Nanobody variants against a helical surface of DNA polymerase IV

The surface covered by the nanobody was one face of a helix, together with a neighbouring strand and loop, in DNA polymerase IV from Gammaproteobacteria. The helix presented a histidine among acidic and nonpolar side chains, and the strand and loop offered backbone groups for hydrogen bonding. All structures and binding outcomes described here were predictions from modelled interfaces, not measurements.

Target sequence: MSVTLAEDIHEWSDCEAIIEHLYPELERRLAIVKPDLLIARQGVKLKFNDFQQTTQEHVWPQLNKEDLITTARKTWNERRGERGVRLVGLHVTLLDPQLERQLVLGL

Starting nanobody sequence: QVQLQESGGGLVQAGGSLRLSCAASGSIGRIESMGWYRQAPGKQRELVAVIADHVTNYADSVKGRFTISRDNAKNTVYLQMDSLRPEDTAVYYCNALIYSGGYRLYWGQGTQVTVSS

Predicted complex (target, then binder):
């Protein structure tokens, strides 16, 4: 789930605010298929004004806004290289349904 | 091209209530979502609440005390603040994510809320 910006942003506070605007809809969409919000991975995507992009995603058990913001801040600080940002996105990857059933049964 | 104007700030006693308003004006495209942030002296700006079509999100520190709502016909977002505490003292900022051939983030200038004990 992402937005392409009409004007590049250069401040972390604007990036963070965009993530805050995106997160409630991401949670709502996920809850339709996964009411418990369990996932396999989550992460962020930034696209820069030189058309390069970076995706930072990691194994994570349940949709979590604080981790997404922390991941985005790390990406912003480590990968941006003072470029303008023109796309901000949040990503999740769902658990394999077969593996999920095995974990539940193996209480 | 888009201006956000906050109003409703002021001085209030602990336990009291205030209602903040933020109206968007100008060449408004589609408002995707609106929100409230606050910044206390010496602290970083923090989320208070965000509202889109059918979803809201609140900071844990305000859940159950603050209510965000919006009037789409007036392009206005509200923050009803009840059971106010001295730690709610801050400048409150409105923002909006608006689509018009692309997304833009807009910020208001802020309104002061002071809660006396």
């Amino acid at each position: 789930m992402s937005v392409t910006l009409a004007e590049d942003i250069h401040e972390w506070s604007d990036c963070e605010a965009i993530i805050e605007h995106l997160y409630p809809e991401l949670e709502r969409r996920l809850a339709i298929v996964k009411p418990d919000l369990l996932i396999a991975r989550q992460g962020v995507k930034l696209k820069f004004n030189d058309f390069q992009q970076t995706t930072q995603e990691h194994v994570w058990p349940q949709l979590n806004k604080e981790d997404l913001i922390t991941t985005a801040r790390k990406t912003w600080n480590e990968r941006r290289g003072e470029r303008g940002v023109r796309l901000v996105g949040l990503h999740v990857t769902l658990l394999d349904p077969q593996l999920e059933r095995q974990l539940v049964l193996g209480l | 091209q888009v201006q956000l104007q906050e109003s409703g700030g002021g001085l209030v006693q602990a336990g009291g209530s205030l209602r903040l308003s933020c109206a968007a004006s100008g060449s408004i495209g589609r408002i995707e979502s609106m929100g409230w942030y606050r910044q206390a002296p010496g602290k970083q700006r923090e989320l208070v609440a965000v509202i889109a079509d059918h979803v809201t999100n609140y900071a844990d520190s305000v859940k159950g005390r603050f209510t965000i709502s919006r009037d789409n016909a007036k392009n206005t977002v509200y923050l009803q603040m009840d059971s106010l505490r001295p730690e709610d003292t801050a400048v409150y900022y409105c923002n909006a994510l608006i689509y018009s051939g692309g997304y833009r983030l807009y910020w208001g200038q802020g309104t002061q809320v002071t809660v006396s004990s």

Residues were numbered sequentially along each chain, not by an antibody scheme. In the starting model, binder residues S33, V50, N95 and L97 surrounded target H21, while framework residues Y37, L47 and W107 lay along the earlier turns of the helix. Of the binder's complementarity-determining regions (CDRs), CDR2 reached target P24 and R28, and CDR3 ran beside the strand and loop. This design was the initial running best.

Trial 1 changed S to L at position 33, in CDR1, and the variant was predicted to bind far more weakly. The serine had rested against target H21 and hydrogen-bonded to it, whereas the leucine variant could not be placed reliably. Leucine lacks a hydroxyl and was probably too large for the space.

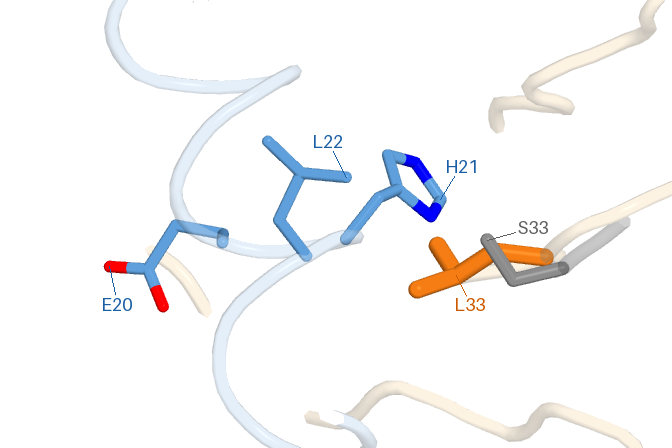
S to L at position 33, overlaid on the earlier pose near target E20, H21 and L22, with the old side chain gray, the new one orange and target residues blue. Throughout, dashed lines are the polar contacts of just the one model drawn; the text follows the consensus of the predictions, so the two can differ.

Trial 2 combined M to S at position 34 with L to W at position 105, and greatly underperformed in silico. Binder M34 had only grazed target H21, while L105 in CDR3 had lain against target D14, A17 and I18. No dependable pose emerged. Tryptophan may have crowded the helix, or serine may have loosened the nanobody core, where this methionine usually points.

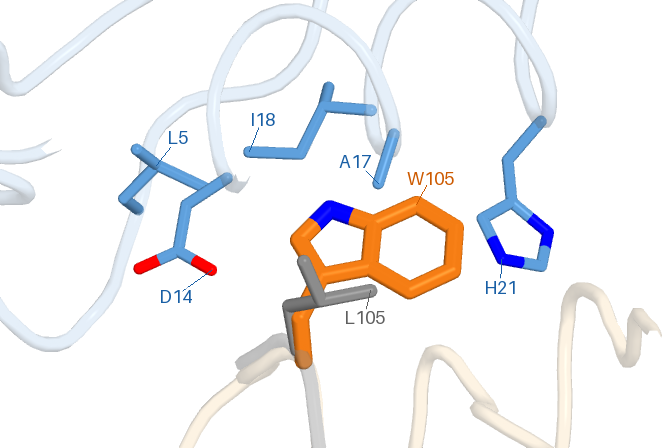
L to W at position 105, overlaid on the earlier pose near target D14, A17, I18 and H21.

In trial 3, N to R at position 57 and N to H at position 95 gave much weaker predicted binding. Binder N57 in CDR2 had touched target P24, and N95 in CDR3 had hydrogen-bonded to target H21. Both replacements were bulkier, but the complex was too uncertain to show whether either clashed.

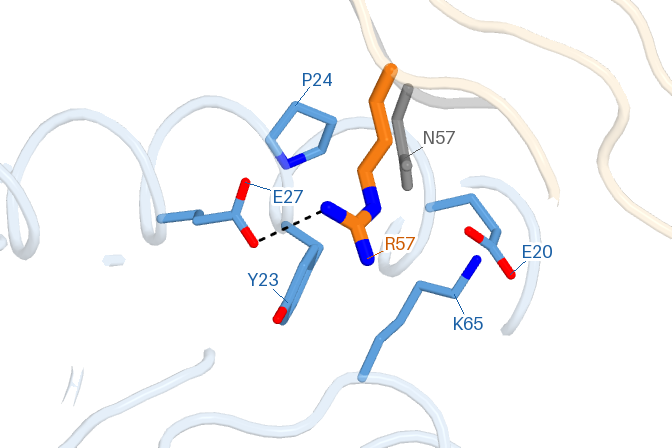
N to R at position 57, with target Y23, P24 and E27.

Trial 4, V to Y at position 50, underperformed the running best by a wide margin in silico. This CDR2 valine had fitted against target E20 and H21. The variant had no well-defined binding position, possibly because an aromatic ring could not fit where the compact valine had sat.

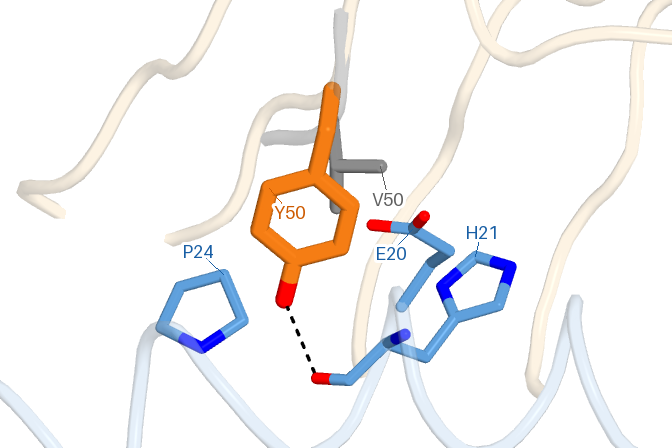
V to Y at position 50, with target E20, H21 and P24.

Trial 5 introduced N to V at position 57 and was predicted to bind far more weakly. The asparagine had contacted target P24, but no trustworthy arrangement was obtained with valine. A nonpolar residue might be expected to suit a proline neighbour, so that contact did not explain the loss.

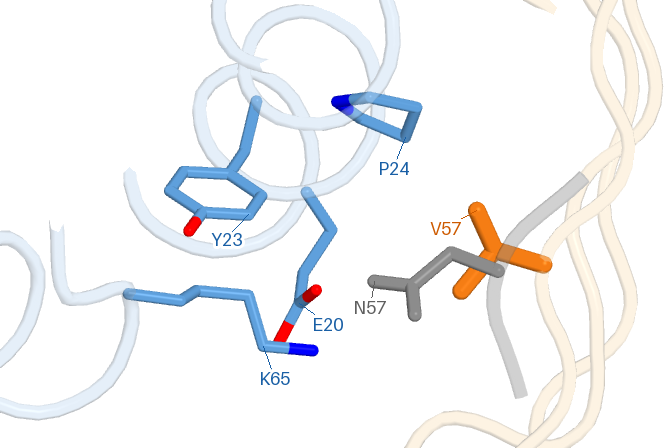
N to V at position 57, with target E20, Y23 and P24.

With L to S at position 97 and G to I at position 102, both in CDR3, trial 6 underperformed severely in silico. Binder L97 had flanked target H21, and G102 had skimmed target T4 and A6. The new contacts were unresolved. Less nonpolar cover for the histidine, or a loop deprived of glycine's flexibility, could have been responsible.

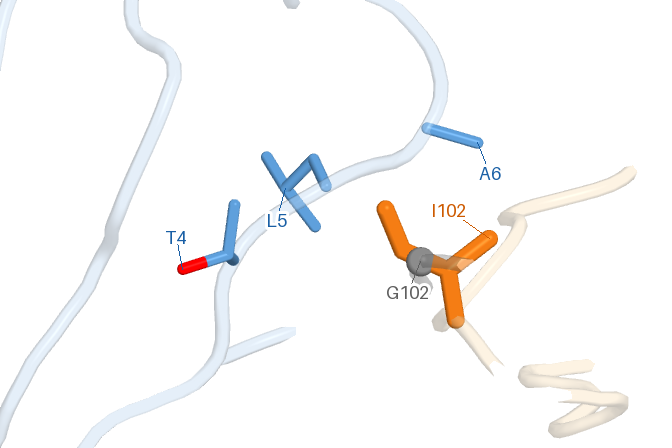
G to I at position 102, with target T4, L5 and A6.

Trial 7 paired A to Y at position 52 with Y to W at position 103, and outperformed the running best in silico. In CDR2, the alanine had made no lasting contact, whereas tyrosine reached target E25. In CDR3, tryptophan kept the contacts with target V3 and T4 and the backbone hydrogen bonds to T4 and A6, and also met L5. The larger side chains plausibly buried more surface, although neither could be credited alone. Both mutations were carried forward.

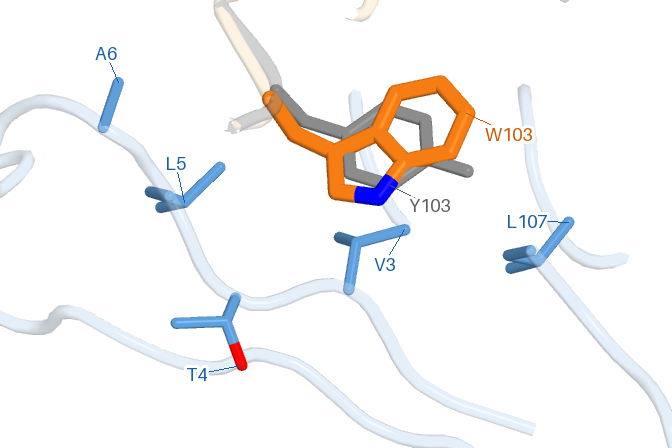
Y to W at position 103, with target V3, T4, L5 and A6.

Trial 8 changed R to K at position 104 and L to R at position 105, and predicted binding weakened sharply. Binder R104 had formed a salt bridge with target E7, and L105 had covered target A17 and I18 beside D14. The variant could not be positioned with confidence. Lysine kept the charge but shortened the reach, while arginine at 105 may have been ill suited to a partly nonpolar patch.

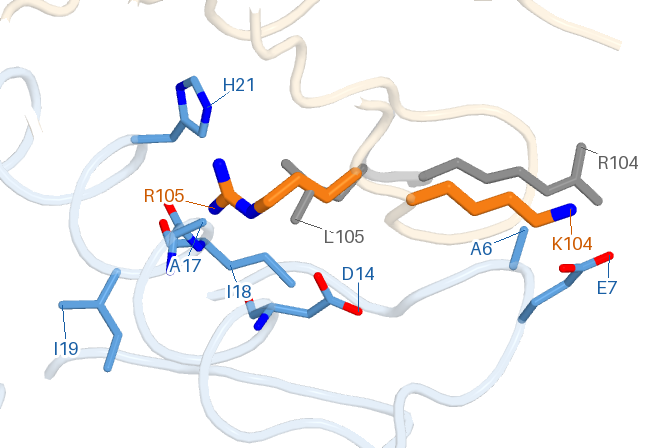
R to K at position 104 and L to R at position 105, overlaid on the earlier pose near target E7, D14, A17 and I18.

In trial 9, E to H at position 32 gave a variant predicted to bind far more tightly. The CDR1 glutamate had lacked a stable partner, whereas histidine lay against target L22 and E25 and hydrogen-bonded to E25. Binder Y52 also gained a hydrogen bond to target E25 and contact with P24, although binder W103 drew away from target T4 and L5. Removing a negative charge beside an acidic helix probably relieved repulsion. This variant became the running best.

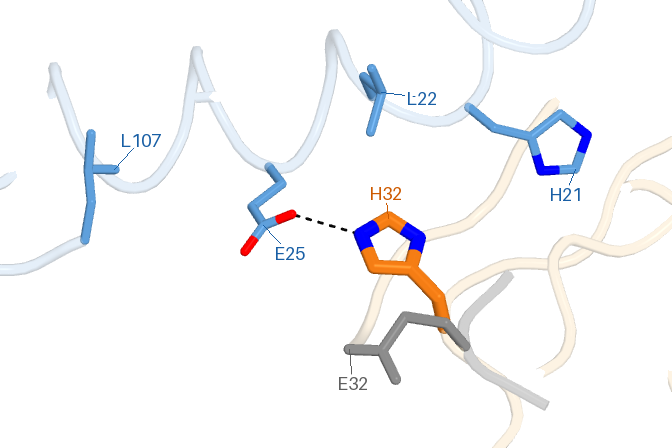
E to H at position 32, with target H21, L22 and E25.

Trial 10 combined S to Q at position 33 with G to Y at position 102, and underperformed heavily in silico. Binder S33 had hydrogen-bonded to target H21, and G102 had scarcely reached target A6. No credible pose remained. Glutamine can also form hydrogen bonds, so its length may have been the difficulty, though losing the glycine could equally have mattered.

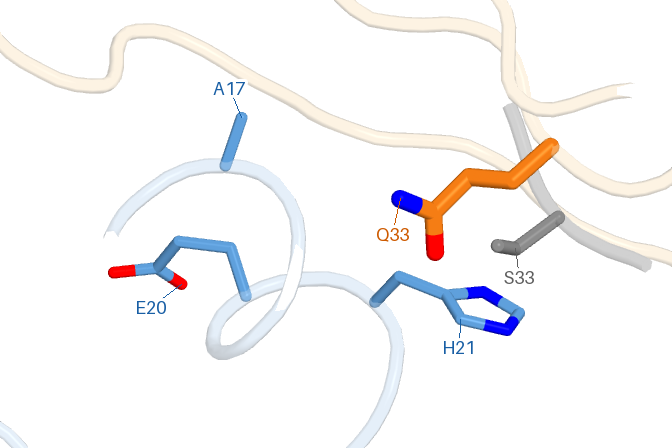
S to Q at position 33, with target A17, E20 and H21.

Trial 11, Y to F at position 52 with L to Y at position 97, was predicted to bind much more weakly. Phenylalanine stayed against target P24 and E25 but lacked the hydrogen bonds that binder Y52 had made to target E25 and R28. Binder Y97 extended beyond target H21 to V3 and L5, while binder V50 lost target E20 and P24. The larger ring at 97 may have shifted the nanobody on the helix.

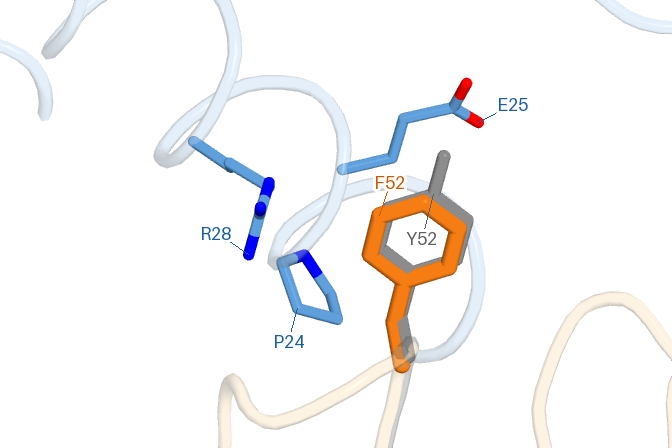
Y to F at position 52, with target P24, E25 and R28.

Trial 12 changed H to N at position 32 and Y to L at position 52, and roughly matched the running best in silico. Asparagine merely brushed target H21, and leucine retained only target P24. The salt bridge from binder D53 to target R28 disappeared, while binder R104 and L105 gained contact with target E7 and D14, respectively. This tolerance suggested that the absence of glutamate at 32 mattered more than histidine's hydrogen bond. Neither mutation was kept.

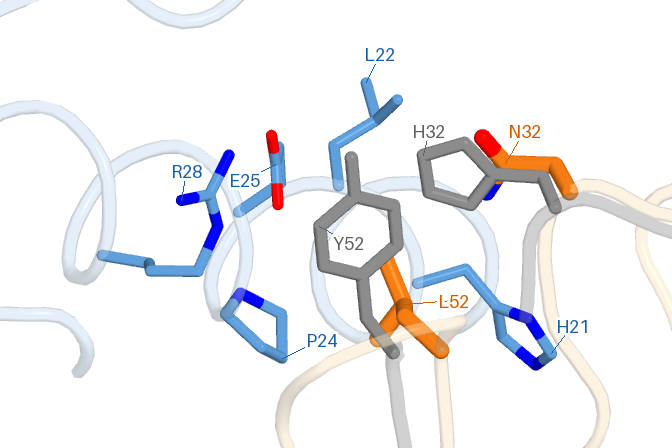
H to N at position 32 and Y to L at position 52, with target H21, P24, E25 and R28.

In trial 13, H to Y at position 32 and Y to F at position 52 led to weaker predicted binding. Binder Y32 reproduced histidine's contacts with target L22 and E25, including the hydrogen bond, but F52 touched only target E25. Binder L105 exchanged target A17 and H21 for D14. Lost hydrogen bonds at 52 were an incomplete explanation, since the leucine in trial 12 had lacked them too.

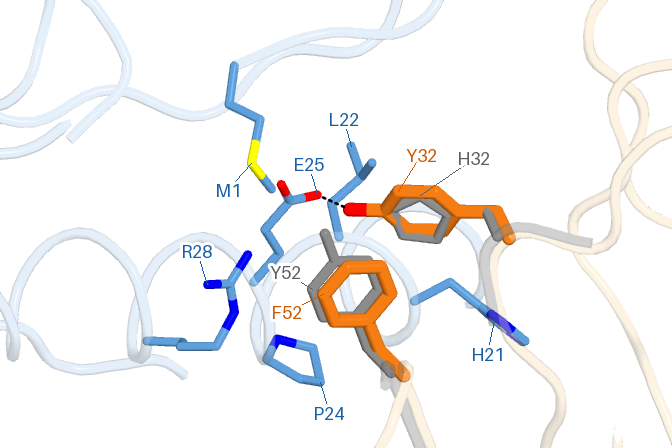
H to Y at position 32 and Y to F at position 52, with target L22, P24, E25 and R28.

Trial 14 introduced M to K at position 34 and G to D at position 35, and underperformed in silico. Lysine, like methionine, hardly met target H21, whereas aspartate pressed against it as glycine had not. Hydrogen bonds from binder H32 to target E25 and from binder Y37 to target E16 were lost. The added bulk or charges may have disturbed the fit of CDR1.

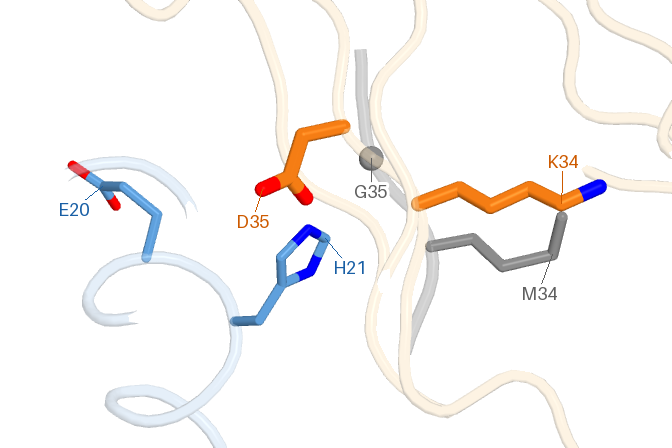
M to K at position 34 and G to D at position 35, with target E20 and H21.

With S to Y at position 33 and M to H at position 34, the variant in trial 15 was predicted to bind far more weakly. Tyrosine still touched target H21 but lost serine's hydrogen bond, and position 34 stayed marginal. Binder H32 also parted from target E25. Together with trials 1 and 10, this suggested little room at position 33, although the second mutation may have contributed.

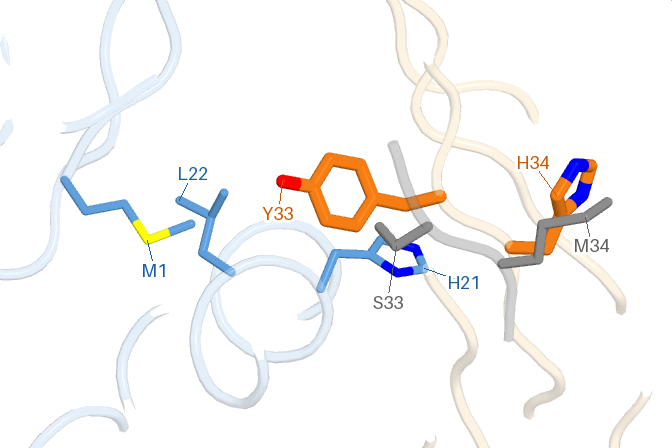
S to Y at position 33 and M to H at position 34, with target H21 and L22.

Trial 16 paired Y to W at position 52 with N to Q at position 57, leaving predicted binding about the same. Tryptophan covered target P24, E25 and R28 without tyrosine's hydrogen bonds. Binder N57 had by then only grazed target Y23, whereas glutamine lay against Y23 and P24 and hydrogen-bonded to E27. Binder D53 lost its salt bridge to target R28. Gains and losses apparently balanced, and the running best was retained.

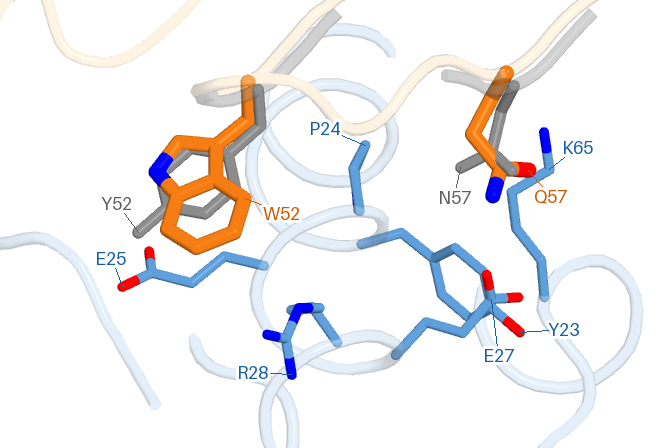
Y to W at position 52 and N to Q at position 57, with target Y23, P24, E25, E27 and R28.

Trial 17, N to G at position 95, performed about as well as the running best in silico and was not adopted. Glycine gave up asparagine's hydrogen bond and most of its contact with target H21. Binder Y37 switched its hydrogen bond from target E16 to H21, which may have compensated.

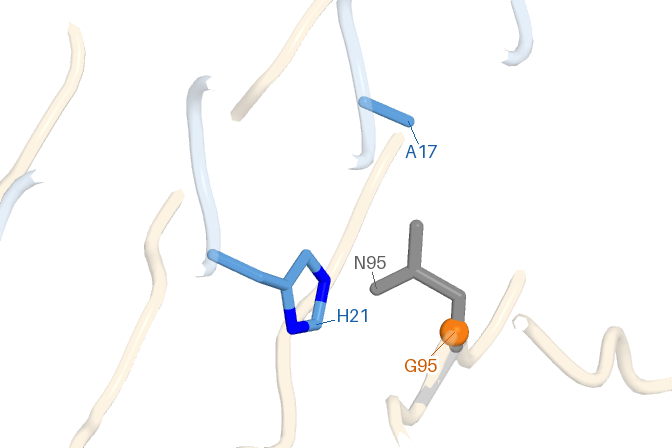
N to G at position 95, with target A17 and H21.

The best design overall was that of trial 9, carrying E to H at position 32, A to Y at position 52 and Y to W at position 103. It was predicted to bind far more tightly than the starting design, with a confidently modelled interface.

Final nanobody sequence: QVQLQESGGGLVQAGGSLRLSCAASGSIGRIHSMGWYRQAPGKQRELVAVIYDHVTNYADSVKGRFTISRDNAKNTVYLQMDSLRPEDTAVYYCNALIYSGGWRLYWGQGTQVTVSS

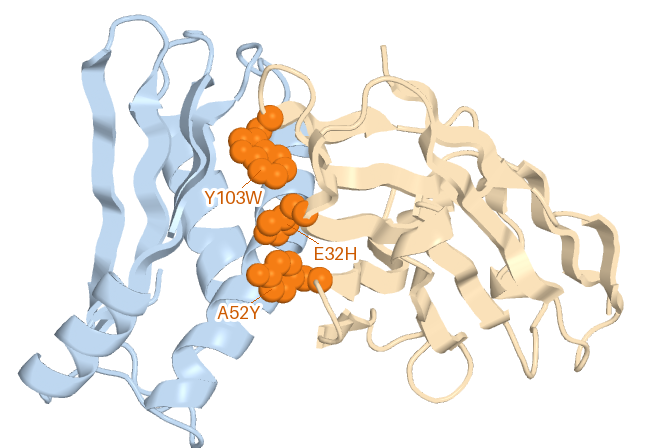
The whole final complex, with the target pale blue, the binder pale orange and side chains that differ from the start as orange spheres.

Overall, the predictions favored a close, uncrowded fit around target H21, provided by a small hydrogen-bonding serine at binder position 33 and aliphatic side chains at 50, 97 and 105. Near target E25 they favored a non-acidic residue at binder position 32, such as histidine. Tyrosine at 52 covered target P24, E25 and R28, though leucine and tryptophan were tolerated in paired mutations. At the edges, the best design used binder W103 against the target strand, and salt bridges from binder R104 to target E7 and from binder D53 to target R28, none of which was tested alone. An amide side chain suited position 57, whereas the one at 95 was dispensable. The predictions argued most directly against glutamate at 32, bulky residues at 33 or 50, and valine at 57. On evidence from paired mutations only, they also discouraged phenylalanine at 52 and replacement of binder M34, L97, G102 or L105.